# Designing a minibinder for archaeal V-type ATP synthase subunit F

The target is V-type ATP synthase subunit F from Archaea.

Target sequence: MNKMAVIGDSETVLPYKAFGFMTFSTTSAECDGIIRKLMSDEEYRIIFIMEEYAEALRDVLKELRASERTFPIVIEVPGIRGSKGNGQEKIKKIVERAVGMDIFSKED

Starting binder: NKPLSKPAKQAYILIAPVAALIIAIKKLVDKKLDPAEVFLKMLKKPVKKLKKIYKKVEKETKGKVDPELEKLYKKVLKAAKKVEKEVKKAASQ

Predicted structure:
Amino acid sequence: MNKMAVIGDSETVLPYKAFGFMTFSTTSAECDGIIRKLMSDEEYRIIFIMEEYAEALRDVLKELRASERTFPIVIEVPGIRGSKGNGQEKIKKIVERAVGMDIFSKED
Amino acid sequence: NKPLSKPAKQAYILIAPVAALIIAIKKLVDKKLDPAEVFLKMLKKPVKKLKKIYKKVEKETKGKVDPELEKLYKKVLKAAKKVEKEVKKAASQ
């Protein structure tokens, strides 16, 4: 009843599969159709998208924000390689988001 | 700049799902949404797996883990404990 999905390339989604995520290995060209199907399924509470696909999903995300729906909550996650092969740096960034320190405009 | 071992690379990779779940649970708690406890329970397996892999890294490095990996590991575990407290606090209201 409470499902999570992750949409990304095959390498990015693989680590999530073992932990109860519904994984969707796809491309930037195909991801729009996939997320629209997931949005029609009320069981999906959280959808993770590989940040490299965010531009391709811009319109559907605008529609979601305008819809005033509580669910799904869409969260960007880093691609495992990153946009410039900087996957470890991207992992540092998601940890900082999880800690909550990225939301401050000034340190402390 | 030494190349990371396979267990160290695996630990880096496993940090992402743990961090993603923490972010999701935090958003659910901040918005006072019911599923937070369900997703908190789902966090247990990834955290356990990450700890297991990290122990392999500690053993192979004789306790001298790459400083950046060690920093990230400690941060994400601390964040997991914090979000658990936030979920339990919200559930008691």

All structures here are computed, so every effect on binding is a prediction rather than a measurement.

## The binder's first helix and its neighbors

What happens when binder leucine 14 changes to methionine and lysine 31 to isoleucine?

Result: Predicted binding is essentially unchanged. Met14 rests on target Phe19 as leucine does, and Ile31 only grazes target Thr70. The starting binder remains the template, the best design so far, on which each step builds.

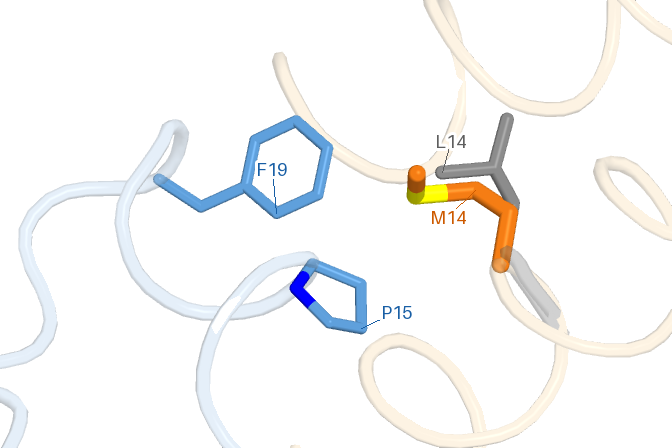
Binder leucine 14 (gray) to methionine (orange), with target Pro15 and Phe19 in blue. The close-ups each come from a single predicted structure, whose polar contacts are dashed; the text follows the consensus of the predictions, so the two can differ.

What about alanine 20 to glutamate, with lysine 45 to arginine?

Result: Predicted affinity is lower. Glu20 leaves target Phe48 for Ile75, Ile94 and a salt bridge with Arg97, while Arg45 settles against target Phe19. Burying a charge among isoleucines may cost more than the bridge repays.

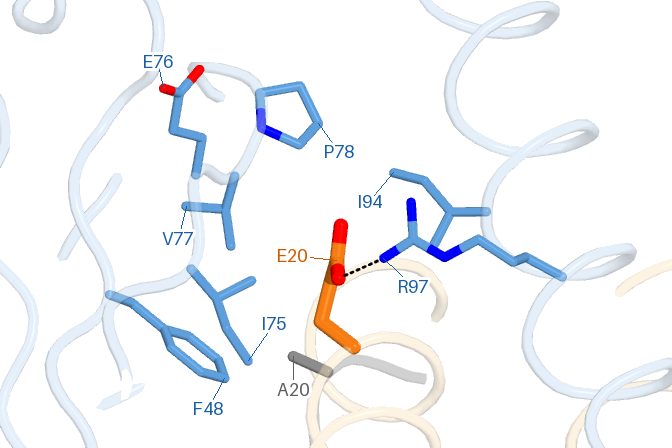
Alanine 20 to glutamate, with target Phe48, Ile75, Ile94 and Arg97.

How do leucine 21 to methionine and aspartate 30 to lysine fare?

Result: Predicted binding is improved, and both replacements enter the template. Flexible Met21 keeps target Met4 and Phe21 and adds Phe48. Lys30 reaches target Lys106, whereas aspartate has no stable partner, and binder Lys26 gains hydrogen bonds to the target backbone. Either replacement could be responsible.

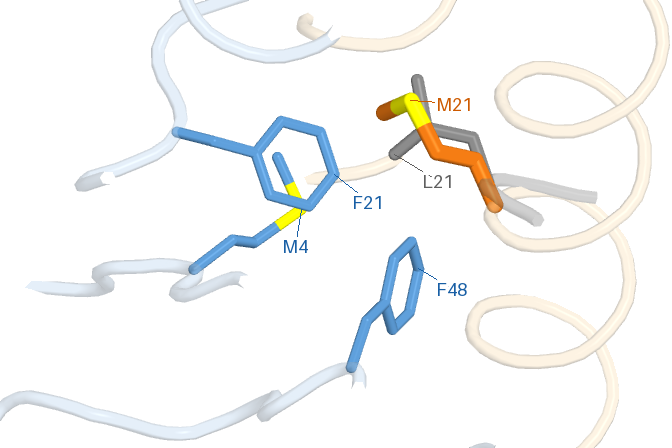
Leucine 21 to methionine, with target Met4, Phe21 and Phe48.

## Around target Phe71 and Ile103

What follows from isoleucine 22 to valine and leucine 33 to aspartate?

Result: This step is predicted to diminish binding. Val22 still meets target Ala98. Asp33 keeps target Phe71 and trades Thr70 for a salt bridge with Arg45, but binder Pro35 loses that phenylalanine. This patch may prefer a nonpolar cover.

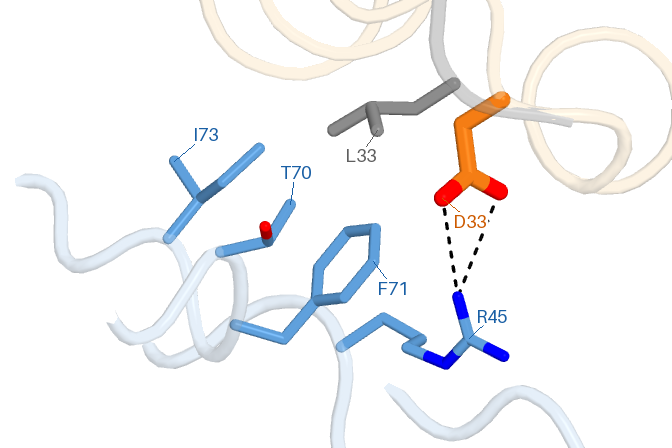
Leucine 33 to aspartate, with target Arg45, Thr70 and Phe71.

And leucine 28 to proline, with glutamate 86 to lysine?

Result: Predicted affinity decreases sharply. Pro28 gives up leucine's contacts with target Phe71 and Ile73, while Lys86 keeps target Ile103 but loses Phe104. Proline lacks a backbone hydrogen-bond donor and may also distort the helix here.

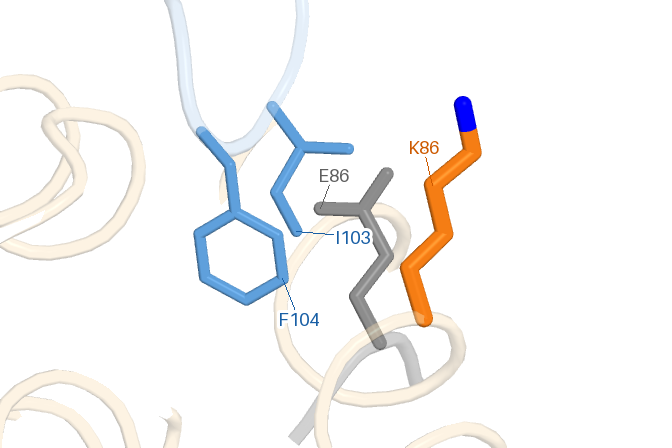
Glutamate 86 to lysine, with target Ile103 and Phe104.

What do leucine 28 to methionine and methionine 42 to lysine do?

Result: The design is predicted to bind more tightly and becomes the template. Met28 keeps target Ile73 and exchanges Phe71 for Ile46, while Lys42 preserves the contact with target Met4. An unbranched chain may fit better between the isoleucines, though the two effects cannot be separated.

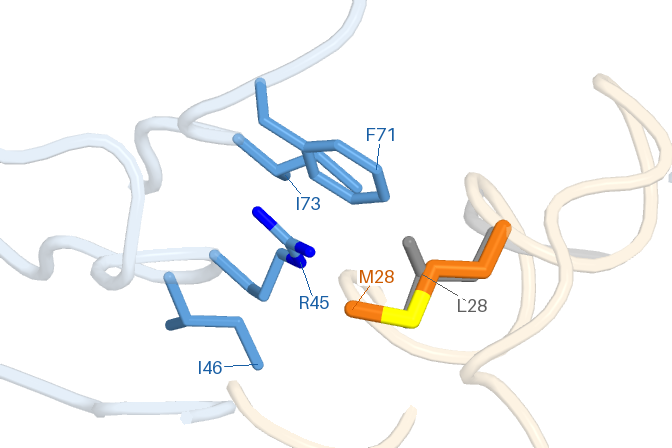
Leucine 28 to methionine, with target Ile46, Phe71 and Ile73.

How does the template respond to valine 29 to threonine and proline 46 to isoleucine?

Result: Predicted affinity stays about level, and neither is kept. Like their predecessors, Thr29 touches target Ile103 and Ile46 touches target Phe19.

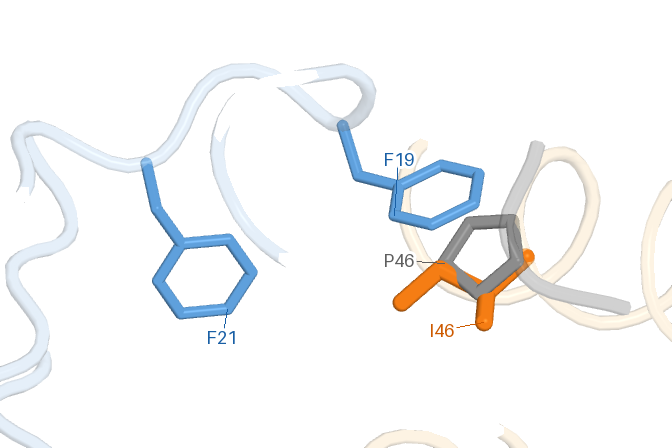
Proline 46 to isoleucine, with target Phe19 and Phe21.

## The target's aromatic patch and C-terminal region

What comes of proline 17 to alanine and alanine 20 to glutamate?

Result: Predicted binding is greatly reduced. Ala17 retains target Tyr16 but loses Phe19. Glu20 lies among target Phe48, Ile75, Val77 and Ile94, this time without a salt bridge. An unpaired charge and weaker packing plausibly both contribute.

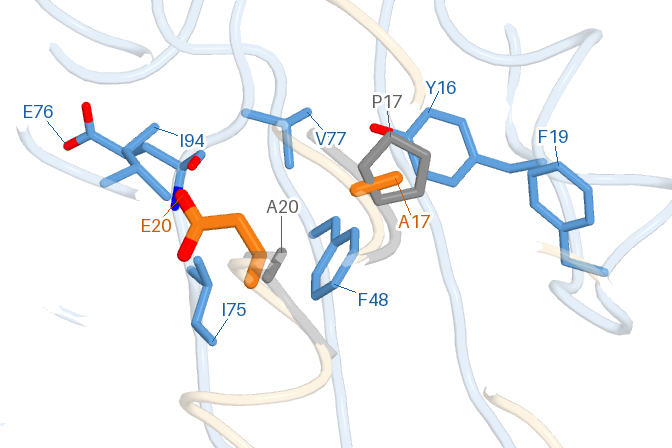
Alanine 20 to glutamate and proline 17 to alanine, with target Tyr16, Phe19 and Phe48.

What about leucine 14 to glutamate and lysine 30 to arginine?

Result: Predicted binding is nearly unchanged, so the template stands. Glu14 only brushes target Pro15 and Phe19, loosening leucine's hold on the ring. Arg30 preserves lysine's charge and its hydrogen bond to the backbone of target Ser105, and adds Met101.

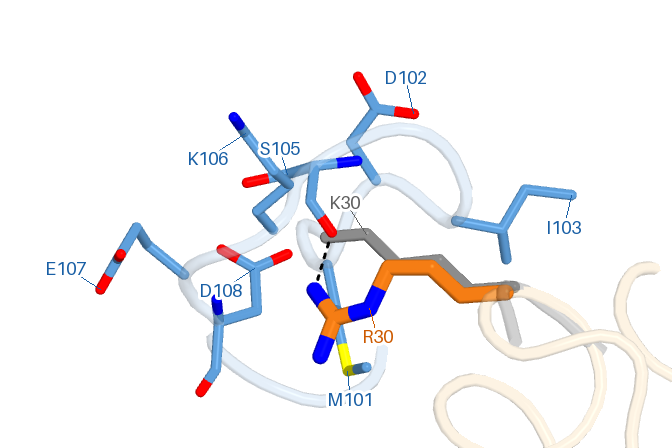
Lysine 30 to arginine, with target Met101, Ile103, Ser105 and Lys106.

How do methionine 21 to isoleucine and phenylalanine 39 to leucine fare?

Result: This variant is predicted to bind more weakly. Ile21 keeps target Phe21 but misses Phe48, and Leu39 keeps target Met4 and Ile46 but loses Asn2 and Arg45. Both side chains seem to lack the reach of those they replace.

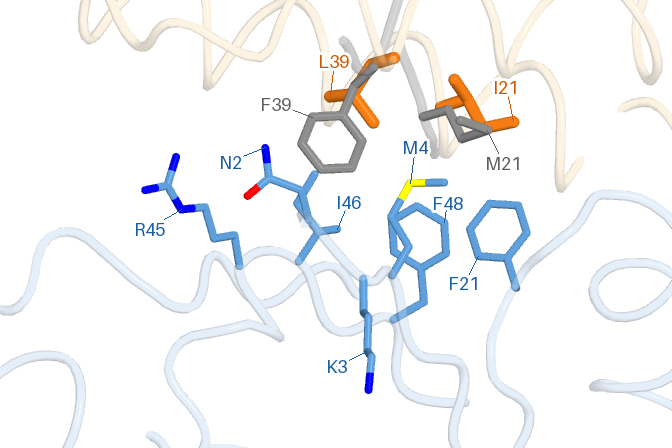
Phenylalanine 39 to leucine and methionine 21 to isoleucine, with target Asn2, Met4, Arg45 and Phe48.

What happens with proline 17 to arginine and methionine 21 to tryptophan?

Result: Predicted affinity decreases. Arg17 swaps target Phe19 for Pro15, and Trp21 picks up target Met4 and Phe19 while losing Phe48. The rigid ring may not fit where methionine does, and arginine's charge may suit this nonpolar patch poorly.

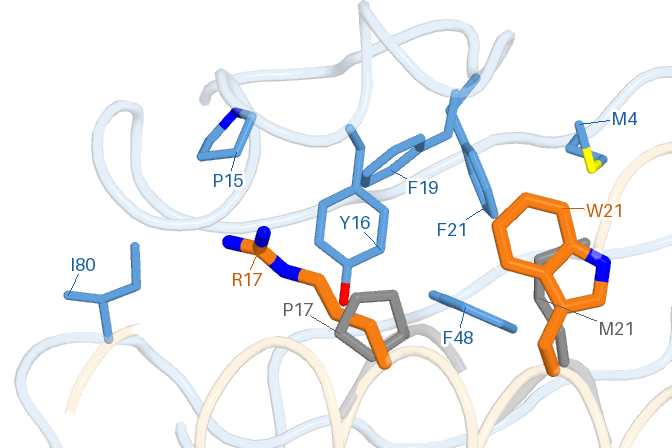
Methionine 21 to tryptophan and proline 17 to arginine, with target Pro15, Phe19, Phe21 and Phe48.

What is the effect of alanine 20 to threonine and isoleucine 23 to leucine?

Result: Predicted affinity is much lower. Thr20 adds target Ile75 and Val77 to Phe48, while Leu23 loses target Ile94 and Met101. The cause could be a branched, polar residue in a tight hydrophobic site, the lost isoleucine contacts, or both.

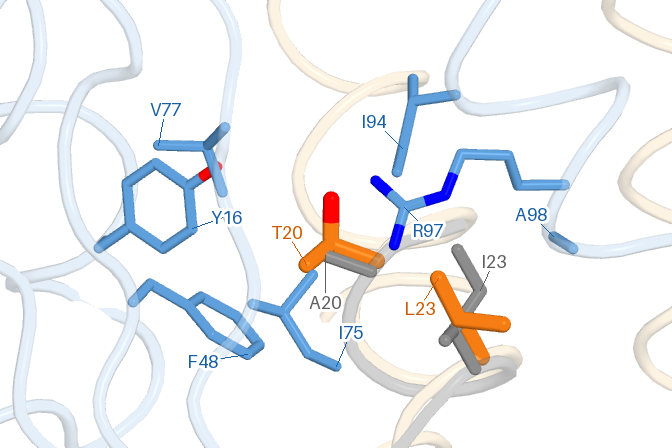
Isoleucine 23 to leucine and alanine 20 to threonine, with target Phe48, Ile75, Val77 and Ile94.

And alanine 20 to tryptophan, with lysine 26 to tryptophan?

Result: The pair is predicted to diminish binding severely. Trp20 extends beyond target Phe48 as far as Pro78 and Ala98, and the binder shifts position, suggesting crowding. Trp26 still touches target Ile103 but forfeits lysine's hydrogen bonds to the backbone of Ala98, Val99 and Met101.

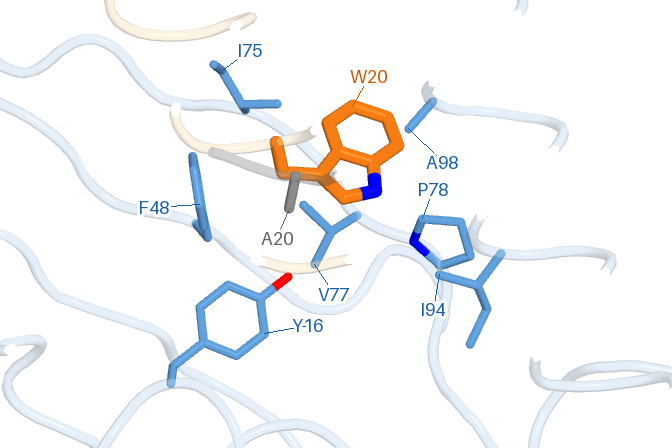
Alanine 20 to tryptophan, with target Phe48, Val77, Pro78 and Ala98.

## Along the binder's opening loop and first helix

What do leucine 4 to isoleucine and lysine 30 to arginine do?

Result: Predicted binding is about the same, and neither carries forward. Ile4 loses a faint contact with target Gln88. Arg30 moves its hydrogen bond from the backbone of target Ser105 to that of Asp102, suggesting that this tail accommodates either basic residue.

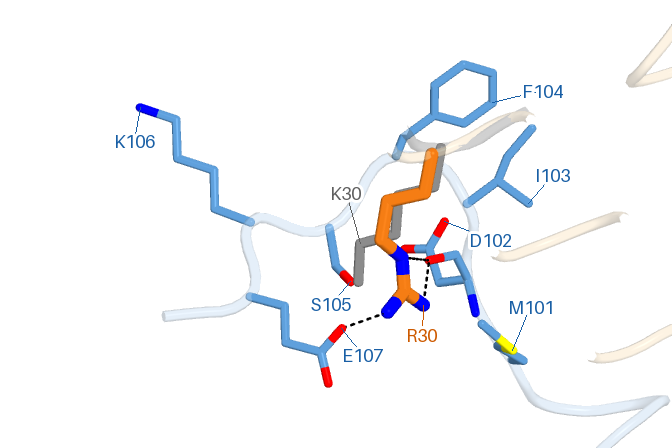
Lysine 30 to arginine, with target Met101, Asp102, Ile103 and Ser105.

What follows from proline 17 to isoleucine and alanine 90 to methionine?

Result: Predicted affinity increases, and both join the template. Ile17 keeps target Tyr16 and Phe19 and adds Pro15, and removing proline may steady the helix. Position 90 has no lasting target contact before or after, so Ile17 is the likelier cause, although it is not tested alone.

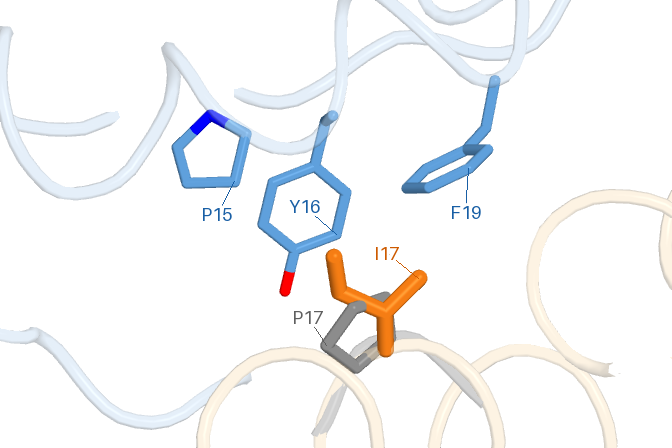
Proline 17 to isoleucine, with target Pro15, Tyr16 and Phe19.

How do isoleucine 15 to leucine and alanine 20 to tryptophan fare?

Result: Predicted binding is reduced. Leu15 firms up a light contact with target Val95. Trp20 touches much more of the target than alanine and hydrogen-bonds to its Ile94 backbone, but the binder shifts again, pulling its Ile13 off target Ile80. The bulky ring probably disturbs the wider fit.

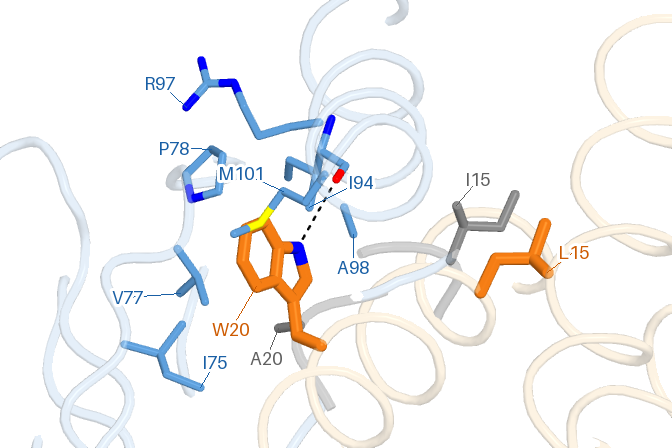
Alanine 20 to tryptophan and isoleucine 15 to leucine, with target Ile75, Pro78, Ile94 and Arg97.

## The whole interface

The best design carries Ile17, Met21, Met28, Lys30, Lys42 and Met90. It is predicted to bind far more tightly than the starting binder, and its interface is modeled with confidence.

Final binder: NKPLSKPAKQAYILIAIVAAMIIAIKKMVKKKLDPAEVFLKKLKKPVKKLKKIYKKVEKETKGKVDPELEKLYKKVLKAAKKVEKEVKKMASQ

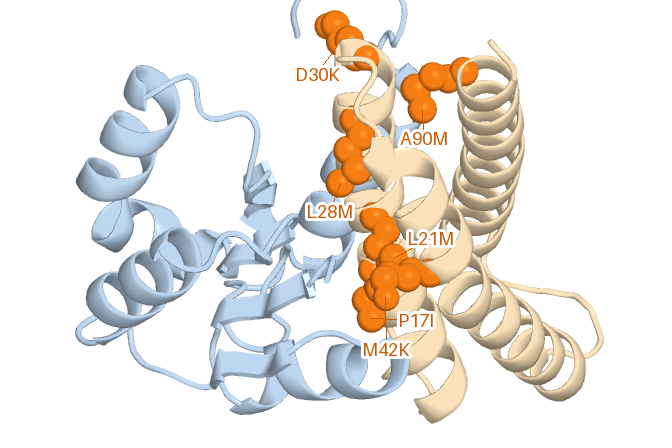
The final complex, with the target pale blue, the binder pale orange and side chains that differ from the start as orange spheres.

The predictions favor a hydrophobic face on the binder's first helix: isoleucine at 17 against target Tyr16 and Phe19, flexible methionine at 21 reaching target Phe48, isoleucine at 23 between target Ile75 and Ile94, and methionine at 28 beside target Ile46 and Ile73. Binder Leu33 and aromatic Phe39 extend this surface. Toward the target's tail, the models favor lysine at 26 for backbone hydrogen bonds and a long basic side chain at 30.

Binder position 20 appears to need a small side chain, since every design with glutamate, threonine or tryptophan there has lower predicted affinity. The predictions also argue against proline at 28, aspartate at 33 and a smaller residue at 39. Because all replacements come in pairs, each of these preferences remains an inference.